Student: The target is a carrier domain-containing protein from Acidobacteriota, possibly just one domain of it: MNDAFILAGIRDVARKHVGWEGPIEPDMRLVEDLSLDSIKLLTLAIEVENRFQICLDPERDHELITVRDLVAAISHQISDTQKPEEENSHRDTEDTE

The starting binder is an antibody Fv: VH: EVQLVESGGGLVKPGGSLRLSCAASGFYSRYALDSWVRQTPEKRLEWVATIVQIINMRYFPDSVQGRFTISRDNAKNSLYLQMNSLRAEDTAVYYCARYNILAEDEPSMSWGQGTTVTVSS VL: DIVMTQTPLSLSVTPGQPASISCKSSQSLVSSNGNSLLNWYLQKPGQSPQLLIYLASNRASGVPDRFSGSGSGTDFTLKISRVEAEDVGVYYCLQILGLPSTFGGGTKVEIK

In silico complex, binder last:
């Protein structure tokens, strides 16, 4: 559910802002398989943050090498952003967009 | 305006270890590329480590792969180079560098003053 | 990695005479926005490298107009129209398109 939605968003960002017209699949590597130079890589990261209204947190995430890594990092940040503010632990109504 | 100050250089025997630090002052950008670059006694400039901060991606040339690691402490605005299994050919002046490639006016690399590492028996 | 080949390795120049330095990359440095992502640096004795030219042809702030850069794609040239004593040092080209960034081997400029 979340992964398919996130992957679709990554594909849209890559097409619109990076000019990538090829396939994007989870096991593809961000630099080598998407042929990203330094500008395109940073543009992808920025526009992903804008698309999902998140801030990637490199201190909490492992190195993002593959599309799967990026999907997982986005998924994690969406969950954190949508959680209610609490003094104690939470029992949330939902985590979906 | 960014100022970078390297420290931690010194004399070390082959096989030893050394940790270099780079303190940055001024604006931090999570979209900057942070690097360690070394200048050999022959005055060649060699890249030795890069971190793409936003995605925590790290790059090393084959000459140092598996021996050097790069890390960053965002709270201290500091960059680190851990150098292990040092060899004589690692003797150089080590610079930290920050590159803001997305700057529209003047995309350039900011450099520190360098710290000297000497690997000698 | 993108290999940068810089020639000559050294120049000995009479003051007031021109100098020319070549830099060639193993692949195109043209980015998606059409710029050639190549910078030139000068390292004066005892100093850190300082920027002279960015994006192949633009002089950095405070750089004298006797310095000029040209070229696109894979072949680049730095020219000094009249070499002065303060221009002594080692000149480097640097590509910033690829990951990682890579340097030319350097050109030492001396006054004869």
């Amino acid at each position: 559910m979340n992964d398919a939605f996130i992957l679709a968003g990554i594909r849209d960002v890559a097409r619109k802002h990076v000019g990538w017209e090829g396939p994007i699949e989870p096991d593809m590597r961000l630099v080598e398989d998407l042929s990203l130079d330094s500008i395109k890589l940073l543009t992808l990261a920025i526009e992903v943050e804008n698309r999902f209204q998140i801030c990637l947190d490199p201190e909490r995430d492992h190195e993002l090498i593959t599309v799967r890594d990026l999907v997982a990092a986005i998924s994690h940040q969406i969950s954190d952003t949508q959680k209610p503010e609490e003094e104690n632990s939470h029992r949330d109504t939902e985590d979906t967009e | 305006e960014v100022q970078l100050v390297e420290s931690g250089g010194g004399l070390v025997k082959p096989g030893g270890s050394l940790r270099l630090s780079c303190a940055a002052s001024g604006f931090y950008s999570r979209y900057a590329l942070d690097s360690w670059v070394r200048q050999t006694p022959e005055k060649r400039l060699e890249w030795v480590a890069t971190i793409v901060q936003i995605i925590n991606m790290r790059y090393f040339p084959d000459s140092v792969q598996g021996r050097f690691t790069i890390s960053r402490d965002n709270a201290k605005n500091s960059l680190y180079l851990q150098m292990n299994s040092l060899r004589a050919e690692d003797t150089a002046v080590y610079y930290c560098a920050r590159y803001n490639i997305l700057a529209e006016d003047e995309p350039s690399m900011s450099w520190g003053q360098g710290t000297t590492v000497t690997v000698s028996s | 990695d993108i290999v940068m080949t810089q020639t000559p390795l050294s120049l000995s120049v009479t003051p007031g005479q021109p100098a020319s330095i070549s830099c060639k990359s193993s692949q195109s440095l043209v980015s998606s926005n059409g710029n050639s992502l190549l910078n030139w640096y000068l390292q004066k004795p005892g100093q850190s490298p300082q920027l002279l030219i960015y994006l192949a042809s633009n002089r950095a702030s405070g750089v004298p107009d006797r310095f000029s850069g040209s070229g696109s794609g894979t072949d680049f040239t730095l020219k000094i129209s009249r070499v002065e004593a303060e221009d002594v040092g080692v000149y480097y080209c640097l590509q910033i398109l690829g990951l990682p960034s890579t340097f030319g081997g350097g050109t030492k400029v001396e006054i004869k």

Where do they meet?

Tutor: Every structure and outcome here reflects a computed view of the interface, not a laboratory measurement. H: and L: mark the binder's heavy and light chains, each numbered sequentially; unprefixed residues are the target's.

The site combines a hydrophobic helical surface, including Ile39, Leu41, Leu42, Ala45 and Ile46, with the loop from Cys55 to Ile65. CDR-H2 spans helix and loop, CDR-H1 engages Glu49, CDR-H3 covers Ile39 and Leu42, and CDR-L3 hydrogen-bonds to Ser38.

Student: What is the expected outcome of H:p.Ile54Thr with L:p.Leu99Ile, relative to the start?

Tutor: Binding is likely much impaired. H:Thr54 keeps Ala45 but loses Leu56, and the backbone hydrogen bond between H:Ile55 and Leu64 disappears. L:Ile99 adds Asp37 and Leu41 to its Ser38 contact. A hydroxyl may suit the greasy patch at Leu56 poorly, though neither swap is tested alone.

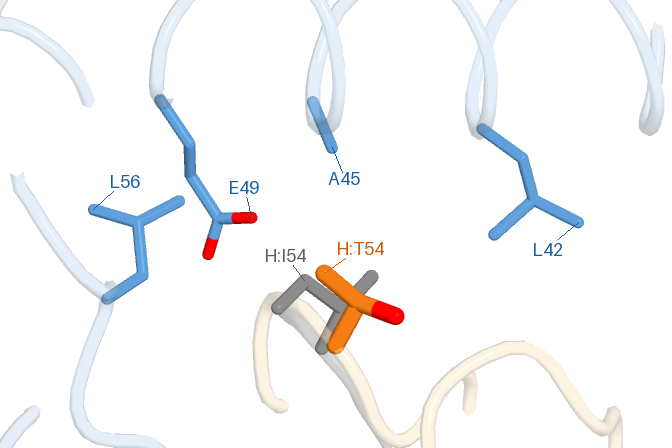
H:p.Ile54Thr near Ala45 and Leu56, with the old side chain gray, the new one orange and target residues blue. Only one of the repeated predictions is pictured each time, with dashes for its possible hydrogen bonds; only those that persist from model to model count as bonds in the text.

Student: Could H:p.Leu102Gly give a tighter hold?

Tutor: No, a looser hold is predicted. Glycine has no side chain to rest against Leu42. H:Ile101 picks up that contact, but L:Leu37 leaves Ile39 and L:Leu97 loses its hydrogen bonds to Ser38.

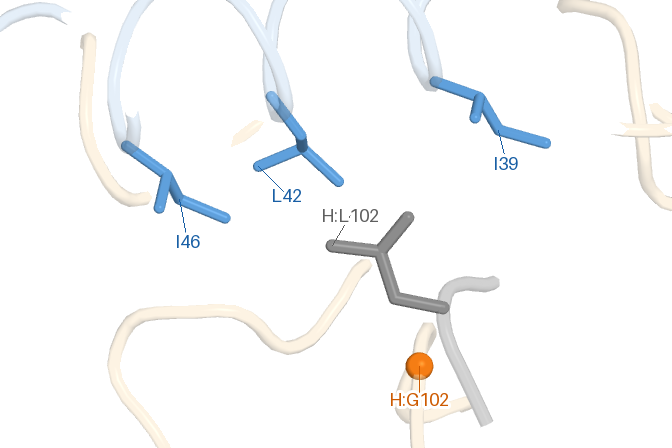
H:p.Leu102Gly beside Ile39, Leu42 and Ile46.

Student: How does H:p.Ile101Leu affect binding strength?

Tutor: Predicted strength is essentially unaffected. Leucine keeps Ile39 and also reaches Ser38 and Leu42, but the wider contact brings no evident benefit, so the start remains the running best.

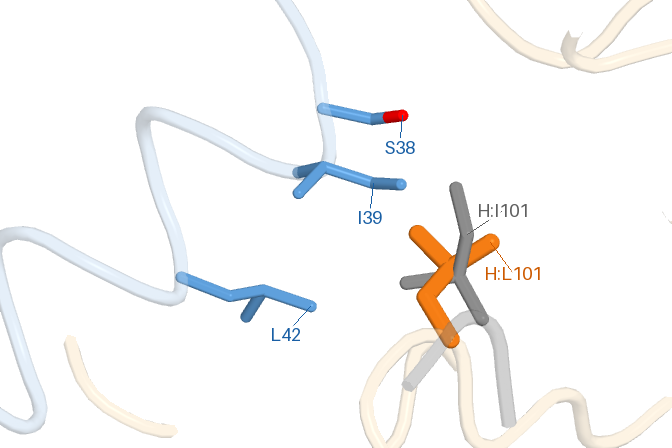
H:p.Ile101Leu with Ser38, Ile39 and Leu42.

Student: Does H:p.Leu102Ala leave binding unchanged?

Tutor: No, modelled binding goes down. Alanine also loses Leu42, H:Ile101 again steps in, and H:Asn56 stops leaning on Pro58. Together with glycine, this suggests the position needs a larger hydrophobic side chain to reach the helix.

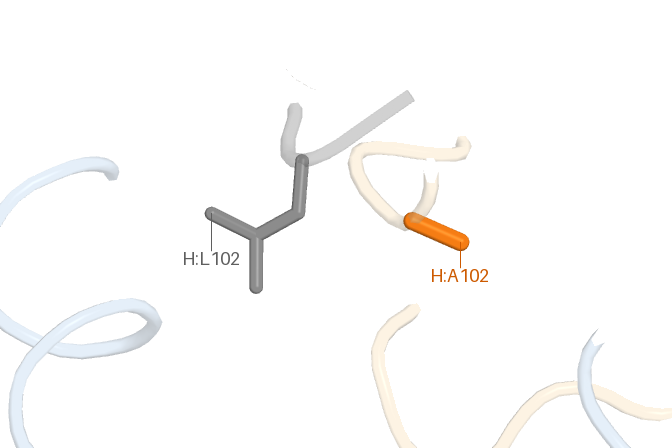
H:p.Leu102Ala, with the old binder laid onto the new pose.

Student: With H:p.Leu33Phe, would the complex be more or less stable?

Tutor: More stable, by prediction, and this candidate becomes the running best. Leucine only grazes Ser38, whereas phenylalanine lies against Ser38 and Leu42, plausibly filling a gap with its ring. Elsewhere, H:Met57 gains Ile65 and L:Leu99 gains Val31, although H:Tyr31 loses its hydrogen bond to Glu49.

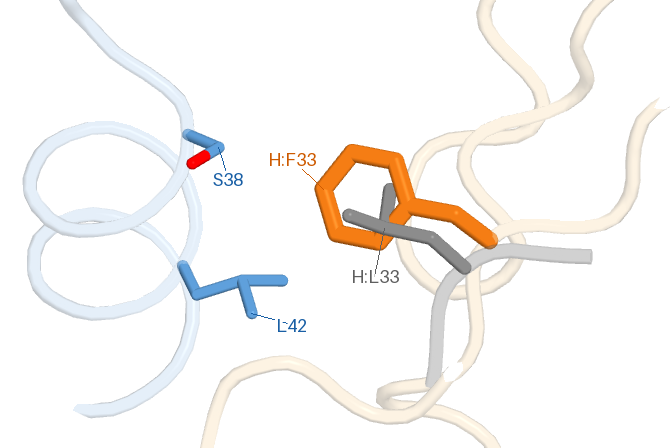
H:p.Leu33Phe beside Ser38 and Leu42.

Student: What should we expect from H:p.Gln53Val against that running best?

Tutor: Likely comparable binding, so it is not kept. In this design the glutamine has no lasting target contact, and valine merely brushes Pro58. H:Asn56 trades hydrogen bonds to the Arg60 and His62 backbone for bonding to that of Asp61.

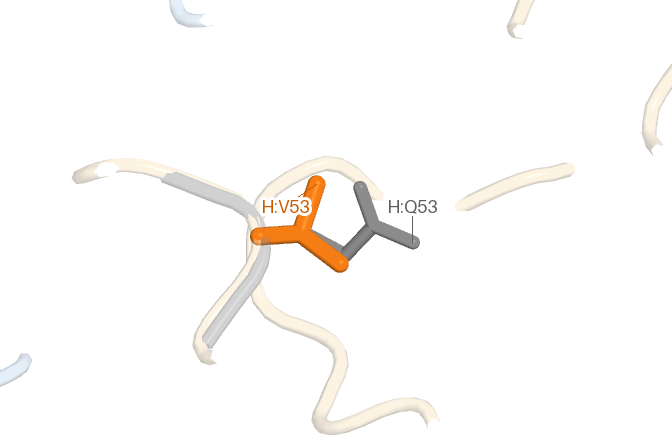
A close-up of H:p.Gln53Val.

Student: Could L:p.Ser31Leu with L:p.Asn33Arg tighten the hold?

Tutor: No, the computed hold is far looser. Both original residues skim Ile39; now L:Leu31 meets Lys40 and L:Arg33 just reaches His17. The pose shifts, and although H:Tyr31 regains its Glu49 bond, CDR-H2 loses contacts with His62, Glu63 and Ile65. Added bulk or positive charge near Lys40 might be responsible, but the swaps cannot be separated.

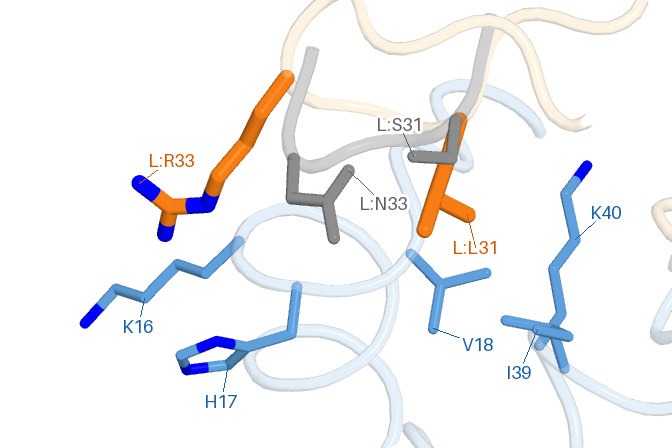
L:p.Ser31Leu and L:p.Asn33Arg near His17, Ile39 and Lys40, with the old binder laid onto the new pose.

Student: What impact do H:p.Ile54Val and H:p.Ile101Pro have together?

Tutor: Predicted binding strength increases, and both carry forward. H:Ile54 contacts only Ala45 in the running best, while valine meets Leu56 too. H:Pro101 keeps Leu42 and exchanges Ile39 for Ser38; H:Leu102 takes up Ile39, and H:Tyr31 bonds to Glu49 again. Valine may fit more neatly and proline may stiffen CDR-H3, but the credit belongs to the pair.

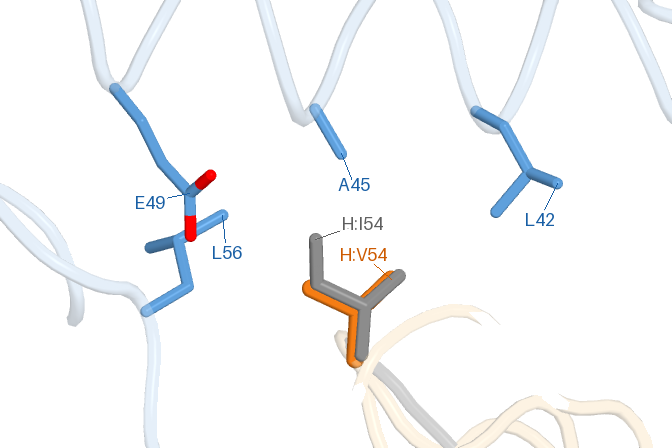
H:p.Ile54Val with Leu42, Ala45, Glu49 and Leu56.

Student: Does H:p.Leu102Ile leave binding unchanged?

Tutor: Yes, about unchanged in the prediction, so leucine stays. Either isomer covers Ile39 and Leu42, suggesting that hydrophobic bulk matters more here than branching.

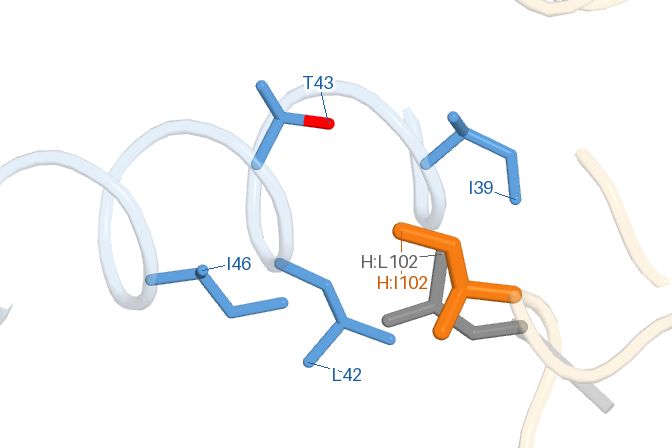
H:p.Leu102Ile near Ile39 and Leu42.

Student: If H:p.Asn56Pro and L:p.Asn33Asp went in, would stability rise or fall?

Tutor: The modelled complex is far less stable. H:Asn56 hydrogen-bonds to the backbone of Glu59, Arg60 and His62; proline loses those bonds, keeps Pro58 and takes over the Leu64 backbone bond from H:Ile55. L:Asp33 replaces a faint Ile39 contact with a salt bridge to Lys40. Losing the asparagine's network is a plausible cause, though the pairing leaves that uncertain.

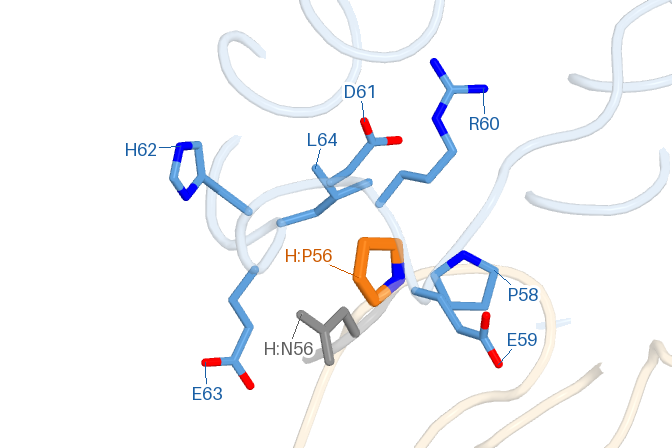
H:p.Asn56Pro beside the target loop from Pro58 to Leu64.

Student: What outcome is expected for H:p.Arg58Asn with L:p.Leu97Asn?

Tutor: Likely severely impaired binding. H:Asn58 retains Glu63 but lacks arginine's hydrogen bond to the Arg60 backbone. L:Asn97 retains the Ser38 bonds but no longer rests on Asp37. Either loss could matter, and new bonds from H:Asn74 to Glu59 do not compensate.

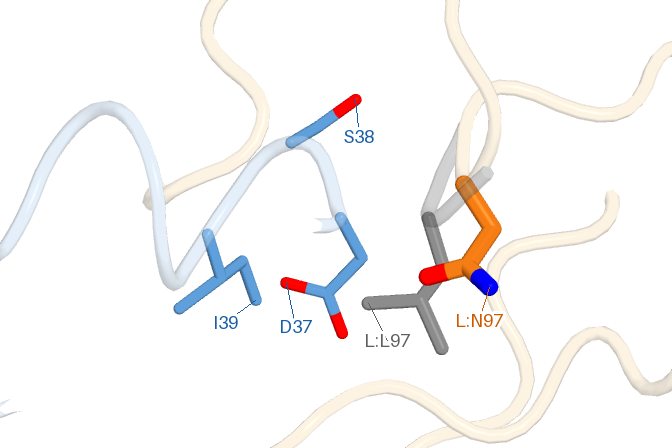
L:p.Leu97Asn with Asp37, Ser38 and Ile39.

Student: Could L:p.Leu97Ile give a tighter hold?

Tutor: No, the expected hold stays similar, and the swap is set aside. Isoleucine preserves the Asp37 contact and Ser38 bonds while adding Ile39. Those bonds use the binder's backbone, which probably explains why they survive both replacements.

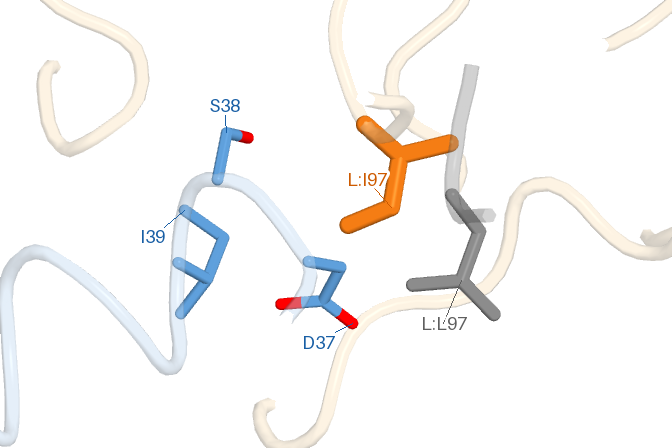
L:p.Leu97Ile beside Asp37, Ser38 and Ile39.

Student: What does H:p.Asn56Asp do to binding strength?

Tutor: Predicted strength drops sharply. Aspartate only skims the loop, the bonds to Glu59, Arg60 and His62 vanish, the pose moves, and H:Ile55 loses its Leu64 backbone bond. Aspartate matches asparagine in size, but its charged side chain cannot donate hydrogen bonds and may be repelled by this acidic loop.

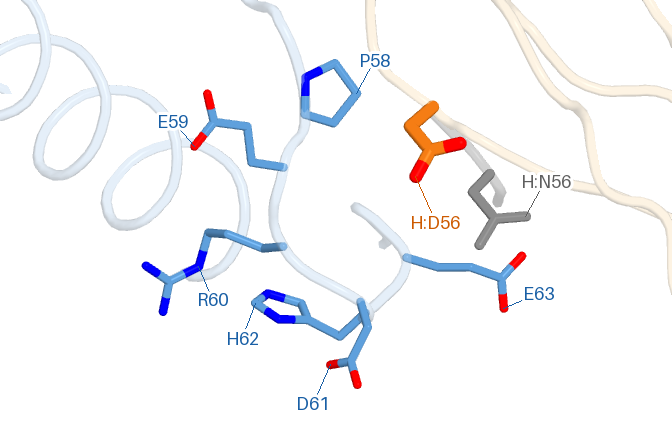
H:p.Asn56Asp along the target loop from Pro58 to Glu63.

Student: Do H:p.Tyr31Trp and L:p.Leu99Pro leave binding unchanged?

Tutor: No, computed binding goes down. H:Trp31 keeps Ile46 and gains Ala45, but gives up Leu42 and tyrosine's bond to Glu49. L:Pro99 keeps Val31 and Asp37 but loses Ser38, whose hydrogen bond with L:Ile96 passes to L:Gly98. Either swap could account for the decline.

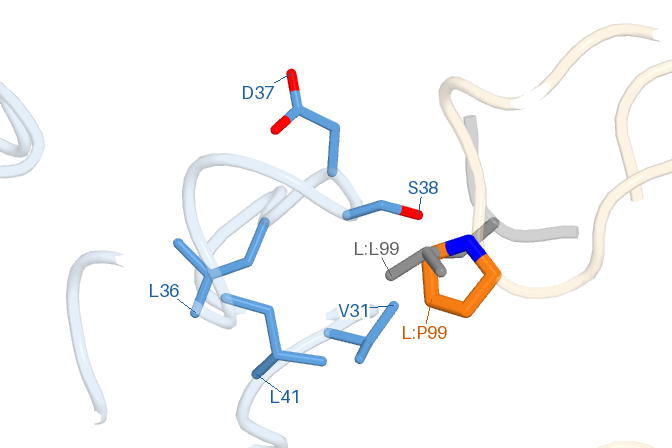
L:p.Leu99Pro near Val31, Asp37 and Ser38.

Student: Would H:p.Ile55Phe make the complex more or less stable?

Tutor: More stable, as modelled, making this candidate the running best. Phenylalanine retains Leu41, Leu64 and the backbone bond while extending to Leu30 and Ala45. The ring seems to fill the hydrophobic space between helix and loop more fully. H:Met57 also gains Leu41, while L:Leu99 releases Asp37.

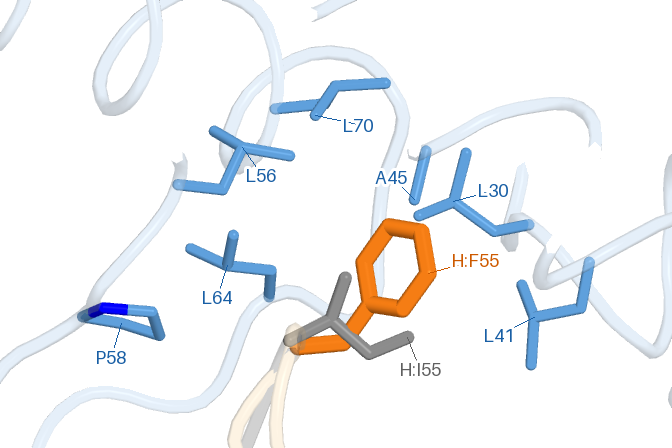
H:p.Ile55Phe among Leu30, Leu41, Ala45 and Leu64.

Student: How is L:p.Ser32Tyr expected to compare with the running best?

Tutor: Binding is likely comparable, so serine stays. Where serine hardly reaches Ile39 and Lys40, tyrosine lies against both and hydrogen-bonds to Thr43 and the His17 backbone. The contacts do not explain the absence of a gain.

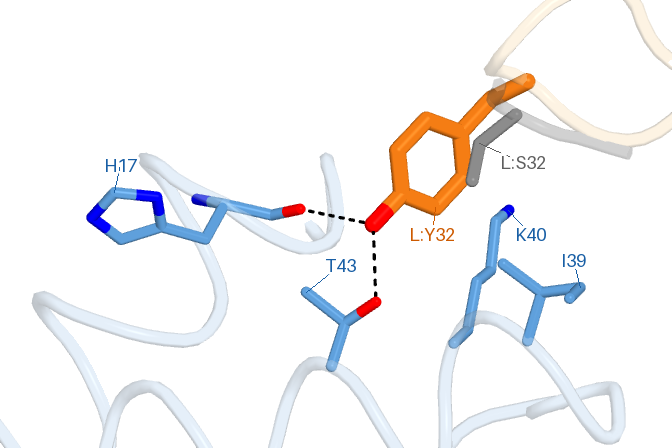
L:p.Ser32Tyr with His17, Ile39, Lys40 and Thr43.

Student: Could L:p.Leu37Ile tighten the hold?

Tutor: No, the predicted hold stays similar, and leucine remains. Isoleucine loses the Ile39 contact at no clear cost, perhaps because other binder residues still cover that spot.

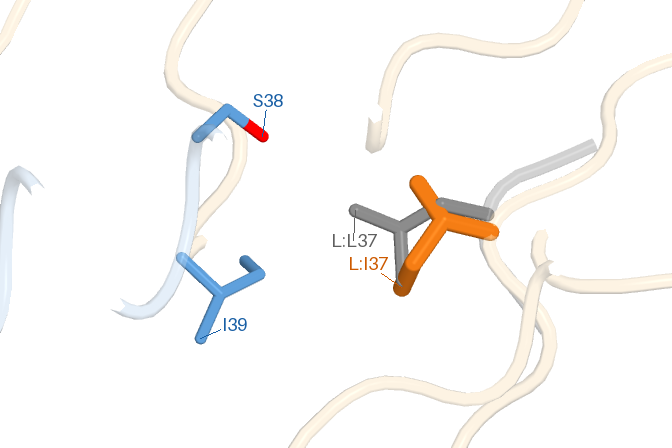
L:p.Leu37Ile near Ser38 and Ile39.

Student: What is the impact of H:p.Phe55Arg?

Tutor: Expected binding strength decreases greatly. No reliable pose emerges, so arginine's contacts cannot be described. Presumably its charge is poorly tolerated where phenylalanine nestles among Leu30, Leu41, Ala45 and Leu64.

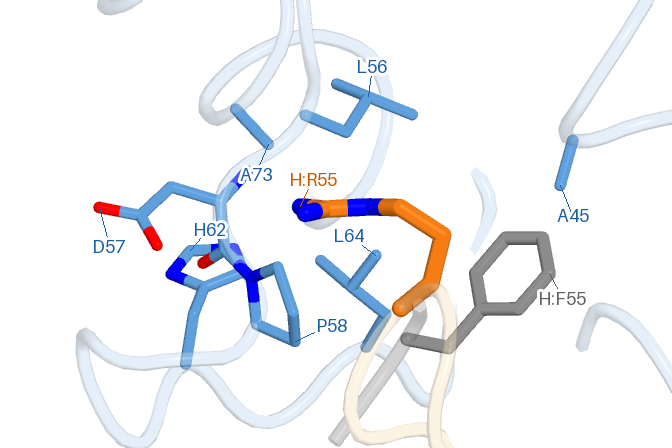
H:p.Phe55Arg with Ala45, Leu56, Pro58 and Leu64.

Student: Which candidate is best overall?

Tutor: The one carrying H:p.Leu33Phe, H:p.Ile54Val, H:p.Ile55Phe and H:p.Ile101Pro, with the light chain unchanged. It is predicted to bind far better than the start, with a confidently modelled interface.

Its sequence is: VH: EVQLVESGGGLVKPGGSLRLSCAASGFYSRYAFDSWVRQTPEKRLEWVATIVQVFNMRYFPDSVQGRFTISRDNAKNSLYLQMNSLRAEDTAVYYCARYNPLAEDEPSMSWGQGTTVTVSS VL: DIVMTQTPLSLSVTPGQPASISCKSSQSLVSSNGNSLLNWYLQKPGQSPQLLIYLASNRASGVPDRFSGSGSGTDFTLKISRVEAEDVGVYYCLQILGLPSTFGGGTKVEIK

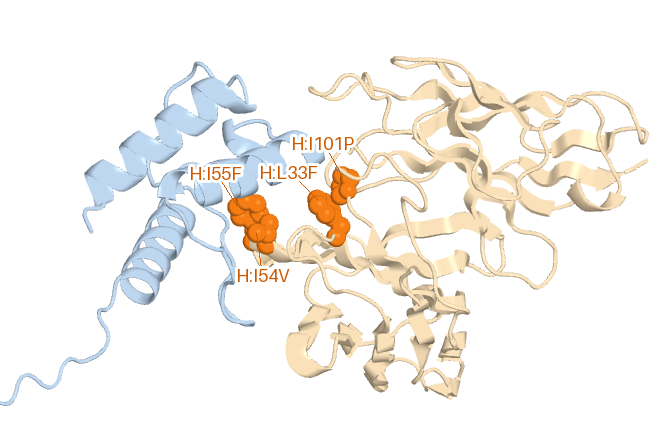
The whole final complex, with the target pale blue, the binder pale orange and side chains that differ from the start as orange spheres.

Student: What does this target want from a binder?

Tutor: The predictions favor a well-filled hydrophobic center: H:Phe33 against Ser38 and Leu42, H:Phe55 between the helix and Leu64, and leucine or isoleucine at H:102 over Ile39 and Leu42. H:Val54 and H:Pro101 are favored as a pair.

Around that center, they favor a neutral amide at H:56 to bond with the loop backbone. The best candidate also retains H:Arg30 and H:Tyr31 at Glu49, H:Arg58 at Arg60 and Glu63, and the CDR-L3 backbone at Ser38, with leucine or isoleucine equally suitable at L:97.

They argue against arginine at H:55, aspartate at H:56 and tiny residues at H:102. Threonine at H:54 and proline at H:56 look unfavorable too, although that evidence comes from paired swaps. Extra contacts from L:32 bring no clear predicted gain, so the priority is to fill the hydrophobic center while preserving the hydrogen bonds around it.